Side-chain replacements in a minibinder against a TrpR-like protein

Target sequence: MSRVSKKVLNRQIEEQMFETLWESVSQVKNKEDVKLFLGDLLSPVERIMVAKRLAIAVMLLKGHNYETIIDILRVSNETISKIALALRLNRGYKIAIDKIIRSEAGRQFWQDIENLLYRMSSPGKVFLPDEVVTYRLGHNKKKTLL

Starting binder sequence: MSKLEALKELEKAFKRYVNAGFRVEEAEEEFLAKAKLVEPFTPDKDVIEFLLDLFGSESKEEAYEYFEEFKEKVLASN

This is the structural model for those sequences.
């Protein structure tokens, strides 16, 4: 049997590292364990960055323009363009977002975003009662992002 | 790198980022890189709270206030 080269072993190790990551993500099923896992795996800055990328993808799939996304998420135009390109060429965001939108928690999250964007998209034209929208929009219905 | 050195680096990057209105990619990237330098010196919750407050700020003055509050928490941390 030929001796396996060091280059082949190093590539195999790298592939196994990614397989471990994919398997770990697929096996951690409940939200509480996901929070603990990602809380250990990613730094707080990294957690916010990945959460923003997902939020950008959701907003783009829902048809929001770049200026709205910049104003709400405080991201650069270039960051949005990178996510928009991934949405056009790949299927990863769409797979995950379709599952989120179908869940009850995802519907509530989306409703909160739409209510906020409705106010921003029509300055000076608020069609809902102000005290109902203002009192409920930002504080009682949003969940912790991380 | 010391806590004080990390805070000085973050403050320089913060000013450039906020003064650019959050829209310049290079300033954003530098700010986030410097924020990672401060992470070892303060609980994760302090970093998360600061970043969420900063991104929700409605004025430069509000953003600077959030940064000063964060700086005080880092200086008070073990």
């Amino acid at each position: 049997m030929s001796r396996v080269s060091k280059k082949v072993l190093n590539r195999q190790i790298e592939e196994q590292m990614f397989e471990t990551l994919w398997e770990s993500v697929s096996q951690v099923k409940n939200k509480e364990d996901v929070k603990l896992f990602l809380g250990d795996l990613l730094s707080p800055v990294e957690r916010i960055m990945v959460a923003k990328r997902l939020a950008i993808a959701v907003m783009l799939l829902k048809g929001h323009n770049y200026e709205t996304i910049i104003d709400i998420l405080r991201v650069s135009n270039e960051t949005i363009s990178k996510i928009a390109l991934a949405l056009r060429l790949n299927r990863g965001y769409k797979i995950a977002i379709d599952k989120i939108i179908r869940s009850e928690a995802g519907r509530q999250f989306w409703q909160d975003i739409e209510n906020l964007l409705y106010r921003m998209s029509s300055p000076g034209k608020v069609f809902l009662p102000d005290e109902v929208v203002t009192y409920r929009l930002g504080h009682n219905k949003k969940k912790t992002l991380l | 790198m010391s806590k004080l050195e990390a805070l000085k680096e973050l403050e320089k990057a913060f000013k450039r980022y906020v003064n650019a209105g959050f829209r310049v990619e290079e300033a954003e990237e530098e700010f986030l890189a410097k924020a990672k330098l401060v992470e070892p010196f303060t609980p994760d919750k302090d970093v998360i709270e600061f970043l969420l407050d900063l991104f929700g700020s409605e004025s430069k003055e509000e953003a600077y206030e959030y940064f000063e509050e964060f700086k005080e928490k880092v200086l008070a941390s073990n």

The target was the TrpR-like protein YerC/YecD from Candidatus Curtissbacteria, and the binder was a helical minibinder of 78 residues. All structures and binding effects described here were predicted by computer rather than measured in a laboratory.

The site had two parts. One was a helical stretch of the target where nonpolar Pro44, Val45, Ile48 and Met49 lay among Ser43, Glu46, Arg47 and Lys52. The other centred on the target's Arg74–Val75–Ser76 loop, flanked by helices bearing Glu67, Ile70, Asp71, Glu78, Thr79 and Lys82. The binder faced them mainly with its second and third helices and nearby loops. Each trial altered the best binder so far, called the current lead, and was compared with it.

Trial 1 made the replacement Leu32Phe in the binder's second helix, where leucine had packed against the target's Val45 and Met49. With Leu32Phe, predicted binding improved, and the variant became the current lead. Phenylalanine kept both partners, the binder shifted, and its Glu29 gained a salt bridge to the target's Lys82. The broader ring probably covered this nonpolar patch more fully.

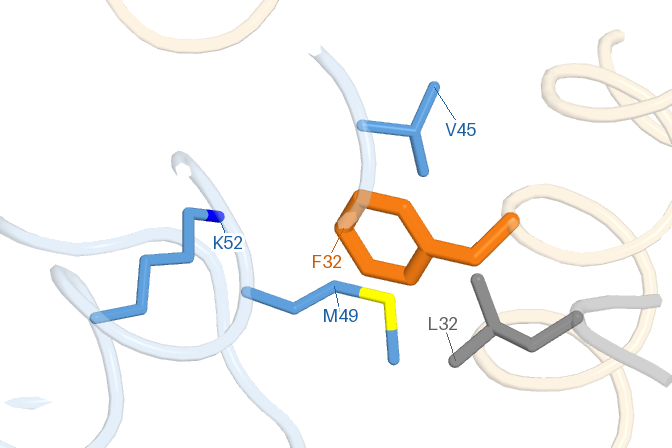
Leu32Phe, with the old side chain in gray, the new one in orange, and target Val45, Met49 and Lys52 in blue. Dashes in these pictures mark polar contacts in a single prediction; the text goes by what most predictions agree on, which may be fewer bonds.

Trial 2 tested Phe22Trp in a binder loop, where phenylalanine had rested on the target's Arg74. Modelled binding under Phe22Trp was impaired, and the lead stayed as it was. Tryptophan rested on the same arginine. Either ring can lie against an arginine side chain, and the contacts did not explain the loss.

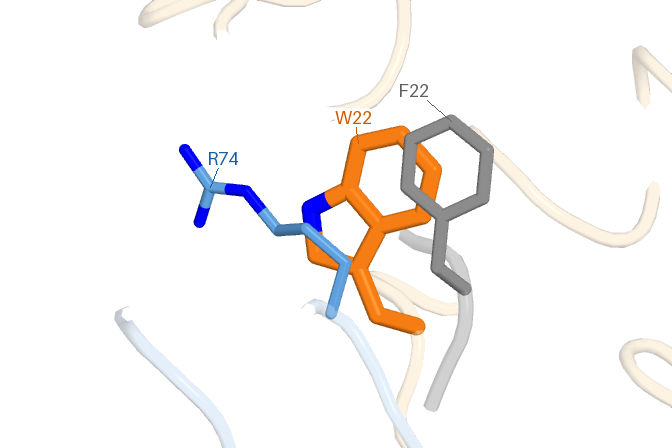
Phe22Trp beside target Arg74.

Trial 3 paired Phe22Trp with Ile48Glu in the third helix. The old residues had touched the target's Arg74 and Pro44, respectively. When the binder carried both, its predicted affinity fell sharply, and the pair was dropped. No reliable binding arrangement emerged. Putting a charge beside nonpolar surface might have been costly, but there were no contacts to test that idea against.

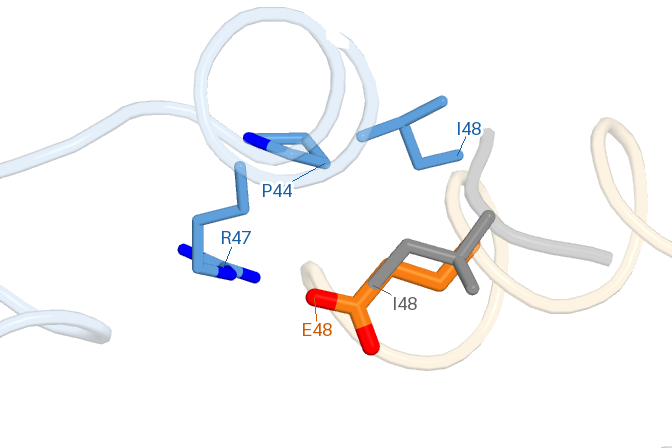
Ile48Glu overlaid on the earlier design's pose, with target Pro44, Arg47 and Ile48.

Trial 4 combined Tyr17Phe, Phe32Tyr and Glu39Asp. In the binder's first helix, Tyr17 had hydrogen-bonded to the backbone of target Arg74, while Phe32 had covered target Val45 and Met49. Binder Glu39, in the second helix, had lain against target Pro44 and Val45, hydrogen-bonding to Ser43 and the Val45 backbone. With these three present, the binder's modelled hold loosened greatly, and none was kept. The binder could not be placed with confidence. A lost hydroxyl, a new hydroxyl on a nonpolar patch and a shortened acid were all plausible causes.

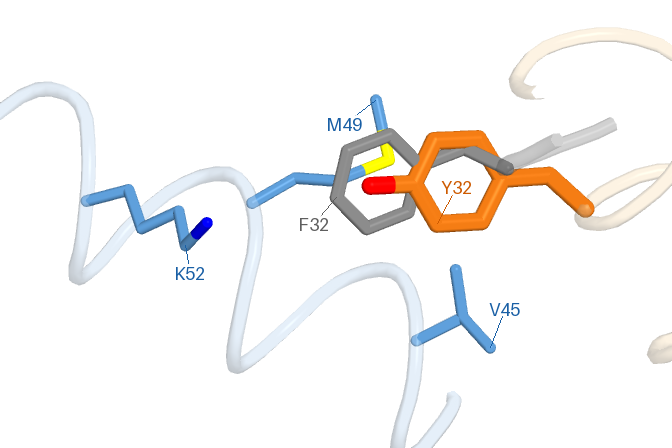
Phe32Tyr overlaid on the earlier design's pose, with target Val45, Met49 and Lys52.

Trial 5 combined Phe22Trp, Val24Asp and Glu58Lys, all in binder loops. Phe22 had leaned on target Arg74, Val24 had only grazed target Ser76, and Glu58 had no lasting partner. This set strengthened predicted binding and became the current lead. The binder shifted, and Trp22 kept its arginine contact while adding a backbone-to-backbone hydrogen bond with target Ser76. Asp24 and Lys58 made no new contacts. Since tryptophan alone had done worse, the gain probably depended on one or both companions, perhaps through the shape of the loop.

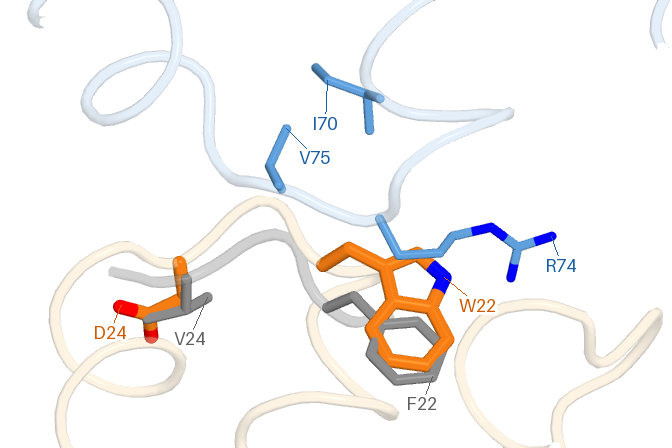
Phe22Trp and Val24Asp near target Ile70, Arg74 and Val75.

Trial 6 introduced Asp44Met in the third helix, where aspartate had touched the target's Pro44 and formed a salt bridge with its Arg47. With Asp44Met, computed binding weakened, so aspartate stayed. The binder moved, and methionine retained only the proline contact. Losing the charge pair was the likely cost.

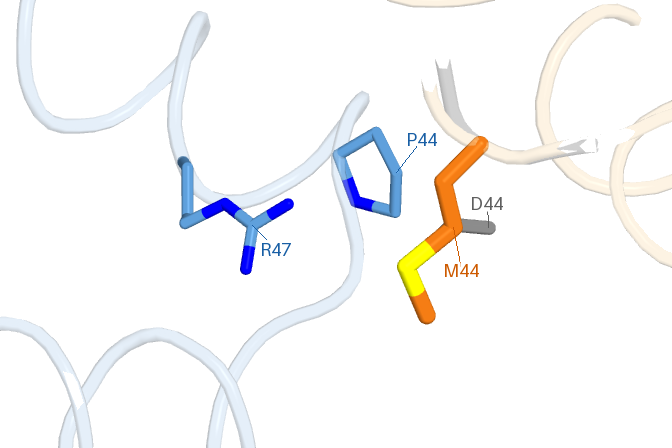
Asp44Met with target Pro44 and Arg47, the old binder overlaid on the new pose.

Trial 7 tested Glu39Met, replacing the glutamate that had hydrogen-bonded to the target's Ser43 and Val45 backbone. Predicted binding under Glu39Met was severely impaired, and the lead was unchanged. The model found no dependable placement. Methionine has similar reach but accepts hydrogen bonds poorly, which suggested that the carboxylate mattered more than the bulk.

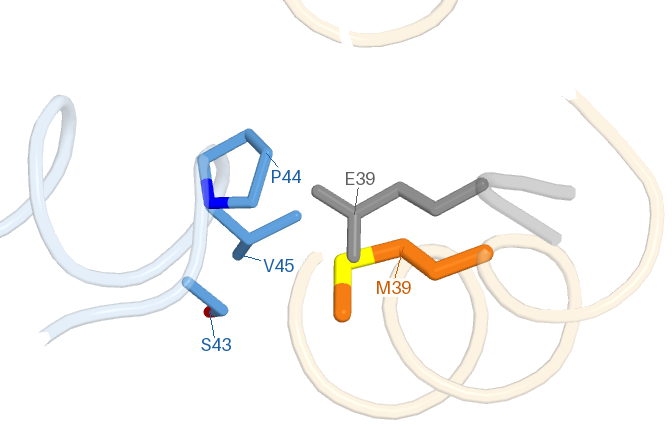
Glu39Met beside target Ser43, Pro44 and Val45.

Trial 8 tried Glu39Leu at the same position, where glutamate had also packed against target Pro44 and Val45. When the binder carried leucine, its expected affinity fell steeply, and glutamate was retained. Leucine preserved the packing but made neither hydrogen bond. Binder Ala35 gained contact with target Val45, while binder Val47 lost target Pro44. An acidic side chain suits the exposed backbone NH groups at the start of a helix, and nonpolar contact apparently could not substitute.

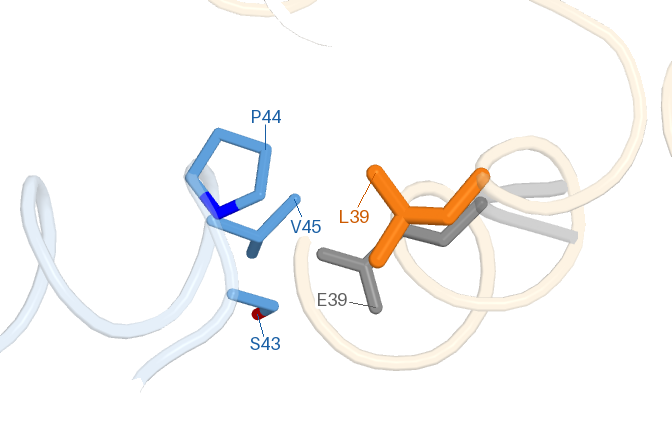
Glu39Leu beside target Ser43, Pro44 and Val45.

Trial 9 made Leu51Val in the third helix, where leucine had spanned the target's Val45 and Ile48. With valine present, the binder's predicted hold loosened, and leucine stayed. Valine reached only target Ile48, and binder Glu28 lost its packing against target Ser76. The shorter side chain probably left the nonpolar interface underfilled.

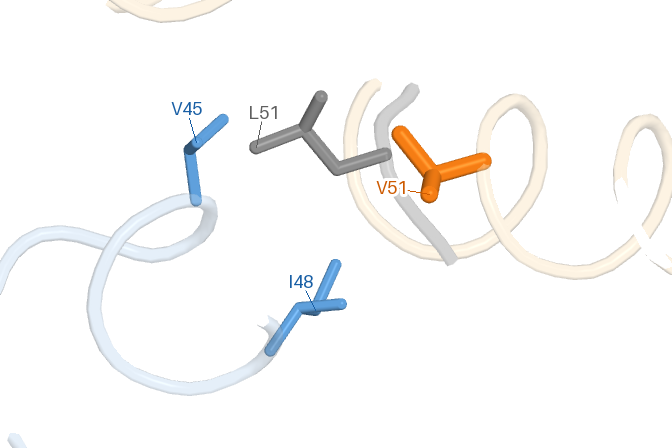
Leu51Val facing target Val45 and Ile48.

Trial 10 combined Tyr17Glu, Lys36Tyr and Phe55Val. Tyr17 had bonded to the backbone of target Arg74. Lys36, in the second helix, had touched target Val45 and formed a salt bridge with Glu46, and Phe55, in the third, had lain against target Lys52 and Arg74. These replacements greatly weakened modelled binding and were discarded. No credible complex formed. Two aromatic rings and a positive charge had been removed together, so no single loss could be blamed.

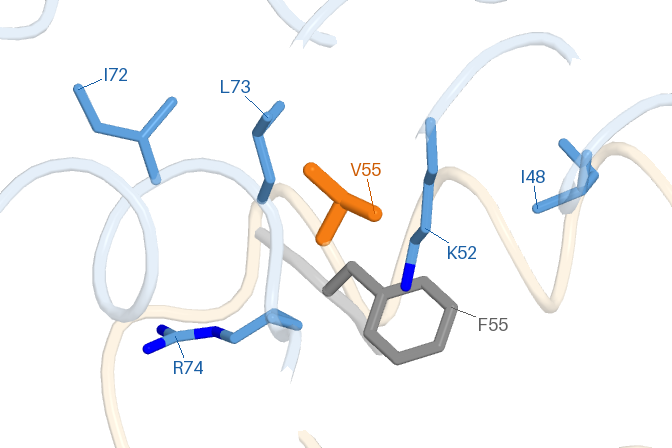
Phe55Val among target Ile48, Lys52, Ile72, Leu73 and Arg74.

Trial 11 paired Asp44Asn with Val47Ala in the third helix. Both old residues had touched the target's Pro44, and the aspartate had also paired with its Arg47. With the two replacements, predicted binding weakened, and neither was kept. Both new residues still met the proline, and binder Ile48 now touched target Arg47, but the salt bridge was gone. That echoed Asp44Met, although the smaller alanine might also have contributed.

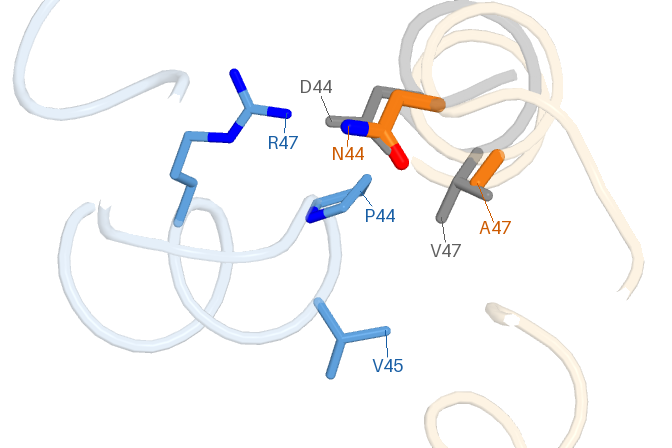
Asp44Asn and Val47Ala near target Pro44, Val45 and Arg47.

Trial 12 tested Glu28Arg in the second helix. Glutamate had packed against the target's Val75 and Ser76, hydrogen-bonding to the Ser76 backbone and to the Ser76 and Thr79 side chains. Computed binding under Glu28Arg was badly impaired, and the lead stood. Arginine merely brushed this region and the binder shifted, losing the bond from its Trp22 to target Ser76 and the bridge from its Glu29 to target Lys82. A long hydrogen-bond donor seemed unsuited to a spot that had held an acceptor.

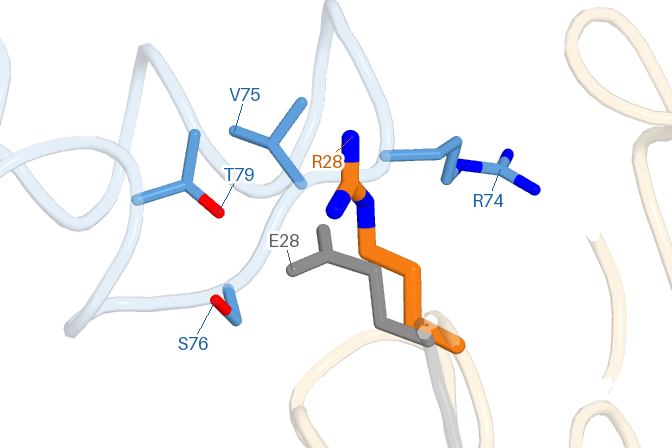
Glu28Arg near target Arg74, Val75, Ser76 and Thr79.

Trial 13 tried Glu28Tyr, again replacing the partner of target Val75, Ser76 and Thr79. When the binder carried tyrosine, its predicted affinity fell, and glutamate stayed. The ring touched only target Val75. In the shifted complex, binder Arg23 gained a salt bridge to target Asp71, and binder Glu25 packed against and hydrogen-bonded to target Ser76. These gains may have softened the loss relative to arginine.

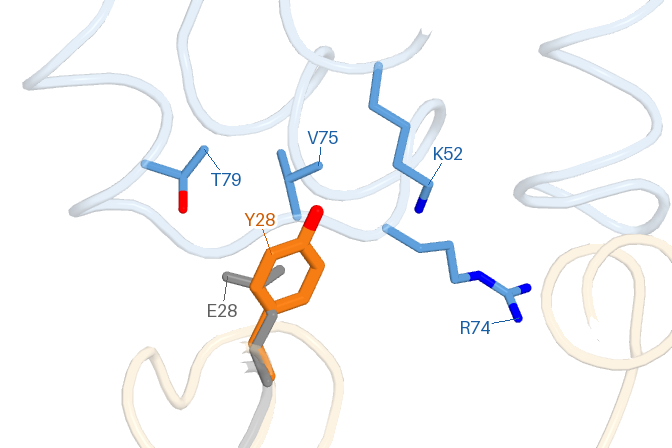
Glu28Tyr with target Lys52, Arg74, Val75 and Thr79, the old binder overlaid on the new pose.

Trial 14 combined Glu28Asp, Phe32Tyr and Glu39Gln. The two glutamates had hydrogen-bonded around target Ser76 and Ser43, respectively, and the phenylalanine had covered target Val45 and Met49. With all three present, the binder's expected hold loosened drastically, and the set was dropped. Its position on the target became uncertain. Though individually conservative, the changes altered reach, polarity and charge at once, and their effects could not be separated.

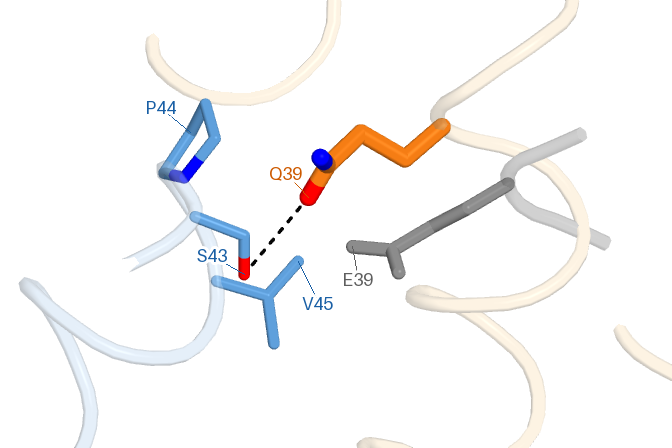
Glu39Gln beside target Ser43, Pro44 and Val45.

Trial 15 paired Asp44Trp with Leu52Tyr in the third helix. Asp44 had met target Pro44 and Arg47, and Leu52 had touched target Ile48. The pair greatly weakened predicted binding and was not carried forward. No trustworthy arrangement was found. Two large rings might have crowded the interface, besides removing the acid near target Arg47.

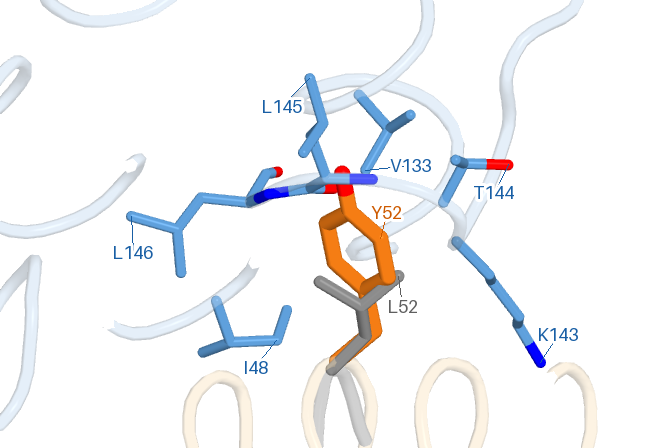
Leu52Tyr overlaid on the earlier design's pose, with target Ile48, Val133 and Lys143 through Leu146.

Trial 16 paired Ile48Glu with Asp53Asn, also in the third helix. The isoleucine had packed against target Pro44, while the aspartate had no consistent target contact. With these replacements, modelled binding improved, and the variant became the current lead. Glu48 formed a salt bridge with target Arg47, and Asn53 remained without a steady partner. The bridge was a plausible source of the gain, though it was not tested alone. Ile48Glu had also appeared in the much poorer variant of trial 3, so its value apparently depended on the surrounding sequence.

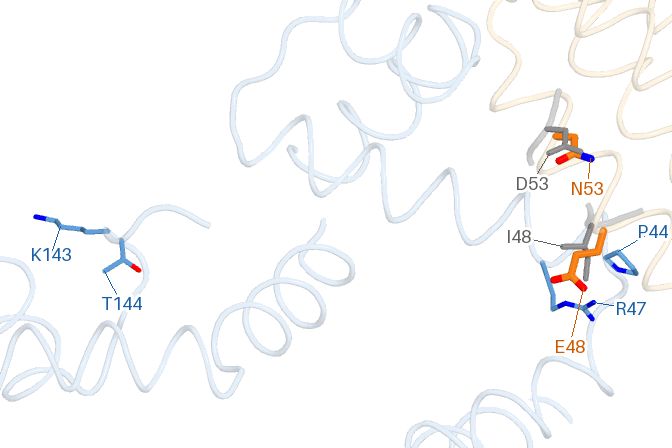
Ile48Glu and Asp53Asn with target Pro44, Arg47, Lys143 and Thr144.

Trial 17 combined Glu28Pro, Ala35Ile and Glu39Pro in the second helix. The glutamates had supplied hydrogen bonds around target Ser76 and Ser43, and Ala35 had barely reached target Val45. Predicted binding under this combination was severely impaired, and the lead was kept. No convincing complex emerged. The prolines removed both carboxylates and probably distorted the helix, leaving the isoleucine's effect unknown.

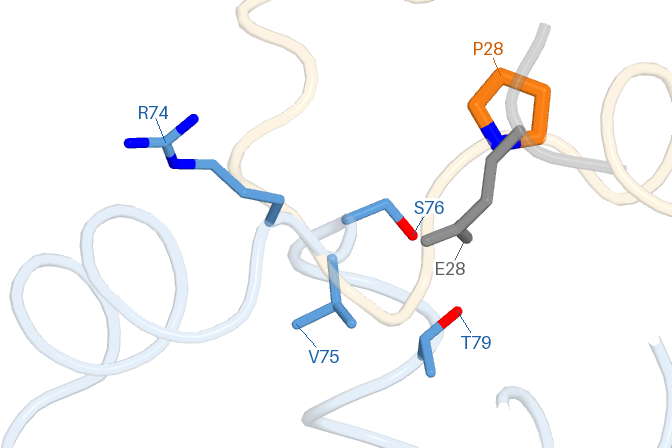
Glu28Pro overlaid on the earlier design's pose, with target Arg74, Val75, Ser76 and Thr79.

Trial 18 made Glu25Asp in the second helix, where glutamate had lain against the target's similarly charged Glu78. When the binder carried aspartate, its predicted affinity held about steady, and the lead was unchanged. Aspartate kept the same contact, so shortening the side chain probably did little to relieve any repulsion.

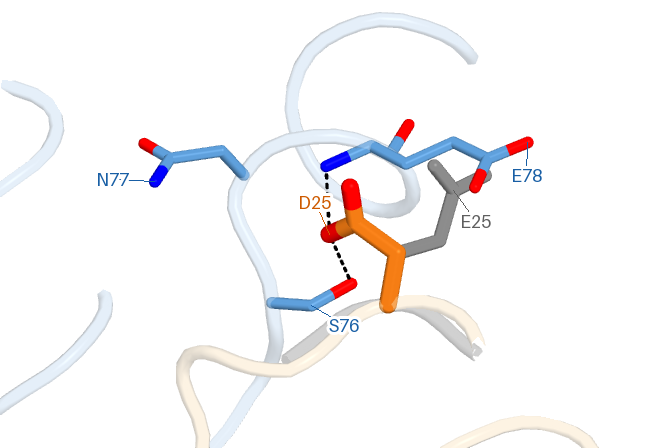
Glu25Asp with target Ser76, Asn77 and Glu78, the old binder overlaid on the new pose.

The best design overall came from trial 16 and carried Phe22Trp, Val24Asp, Leu32Phe, Ile48Glu, Asp53Asn and Glu58Lys. Its predicted binding was far better than that of the starting binder, and its interface was modelled with confidence.

Final binder sequence: MSKLEALKELEKAFKRYVNAGWRDEEAEEEFFAKAKLVEPFTPDKDVEEFLLNLFGSKSKEEAYEYFEEFKEKVLASN

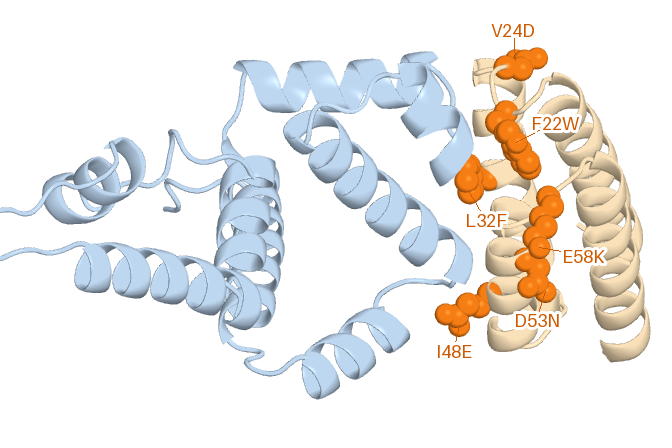
The final complex, with the target in pale blue, the binder in pale orange, and side chains that differ from the start as orange spheres.

The predictions favored two glutamate anchors on the binder, Glu39 at the target's Ser43 and Val45 backbone, and Glu28 at its Ser76 and Thr79. They also favored substantial nonpolar side chains, with binder Phe32 over target Val45 and Met49, and binder Leu51 across target Val45 and Ile48. Target Arg47 appeared to want an acidic partner, supplied first by binder Asp44 and finally by Glu48.

Around target Arg74, the best design kept the binder's aromatic Tyr17, Trp22 and Phe55, while binder Lys36 and Arg23 paired with target Glu46 and Glu67. Support for these was less direct, and tryptophan was favored only alongside other loop changes. Binder position 25 tolerated either acid. The predictions argued against making position 39 nonpolar, placing arginine or tyrosine at 28, shortening Leu51, or removing the acid that faced the target's Arg47.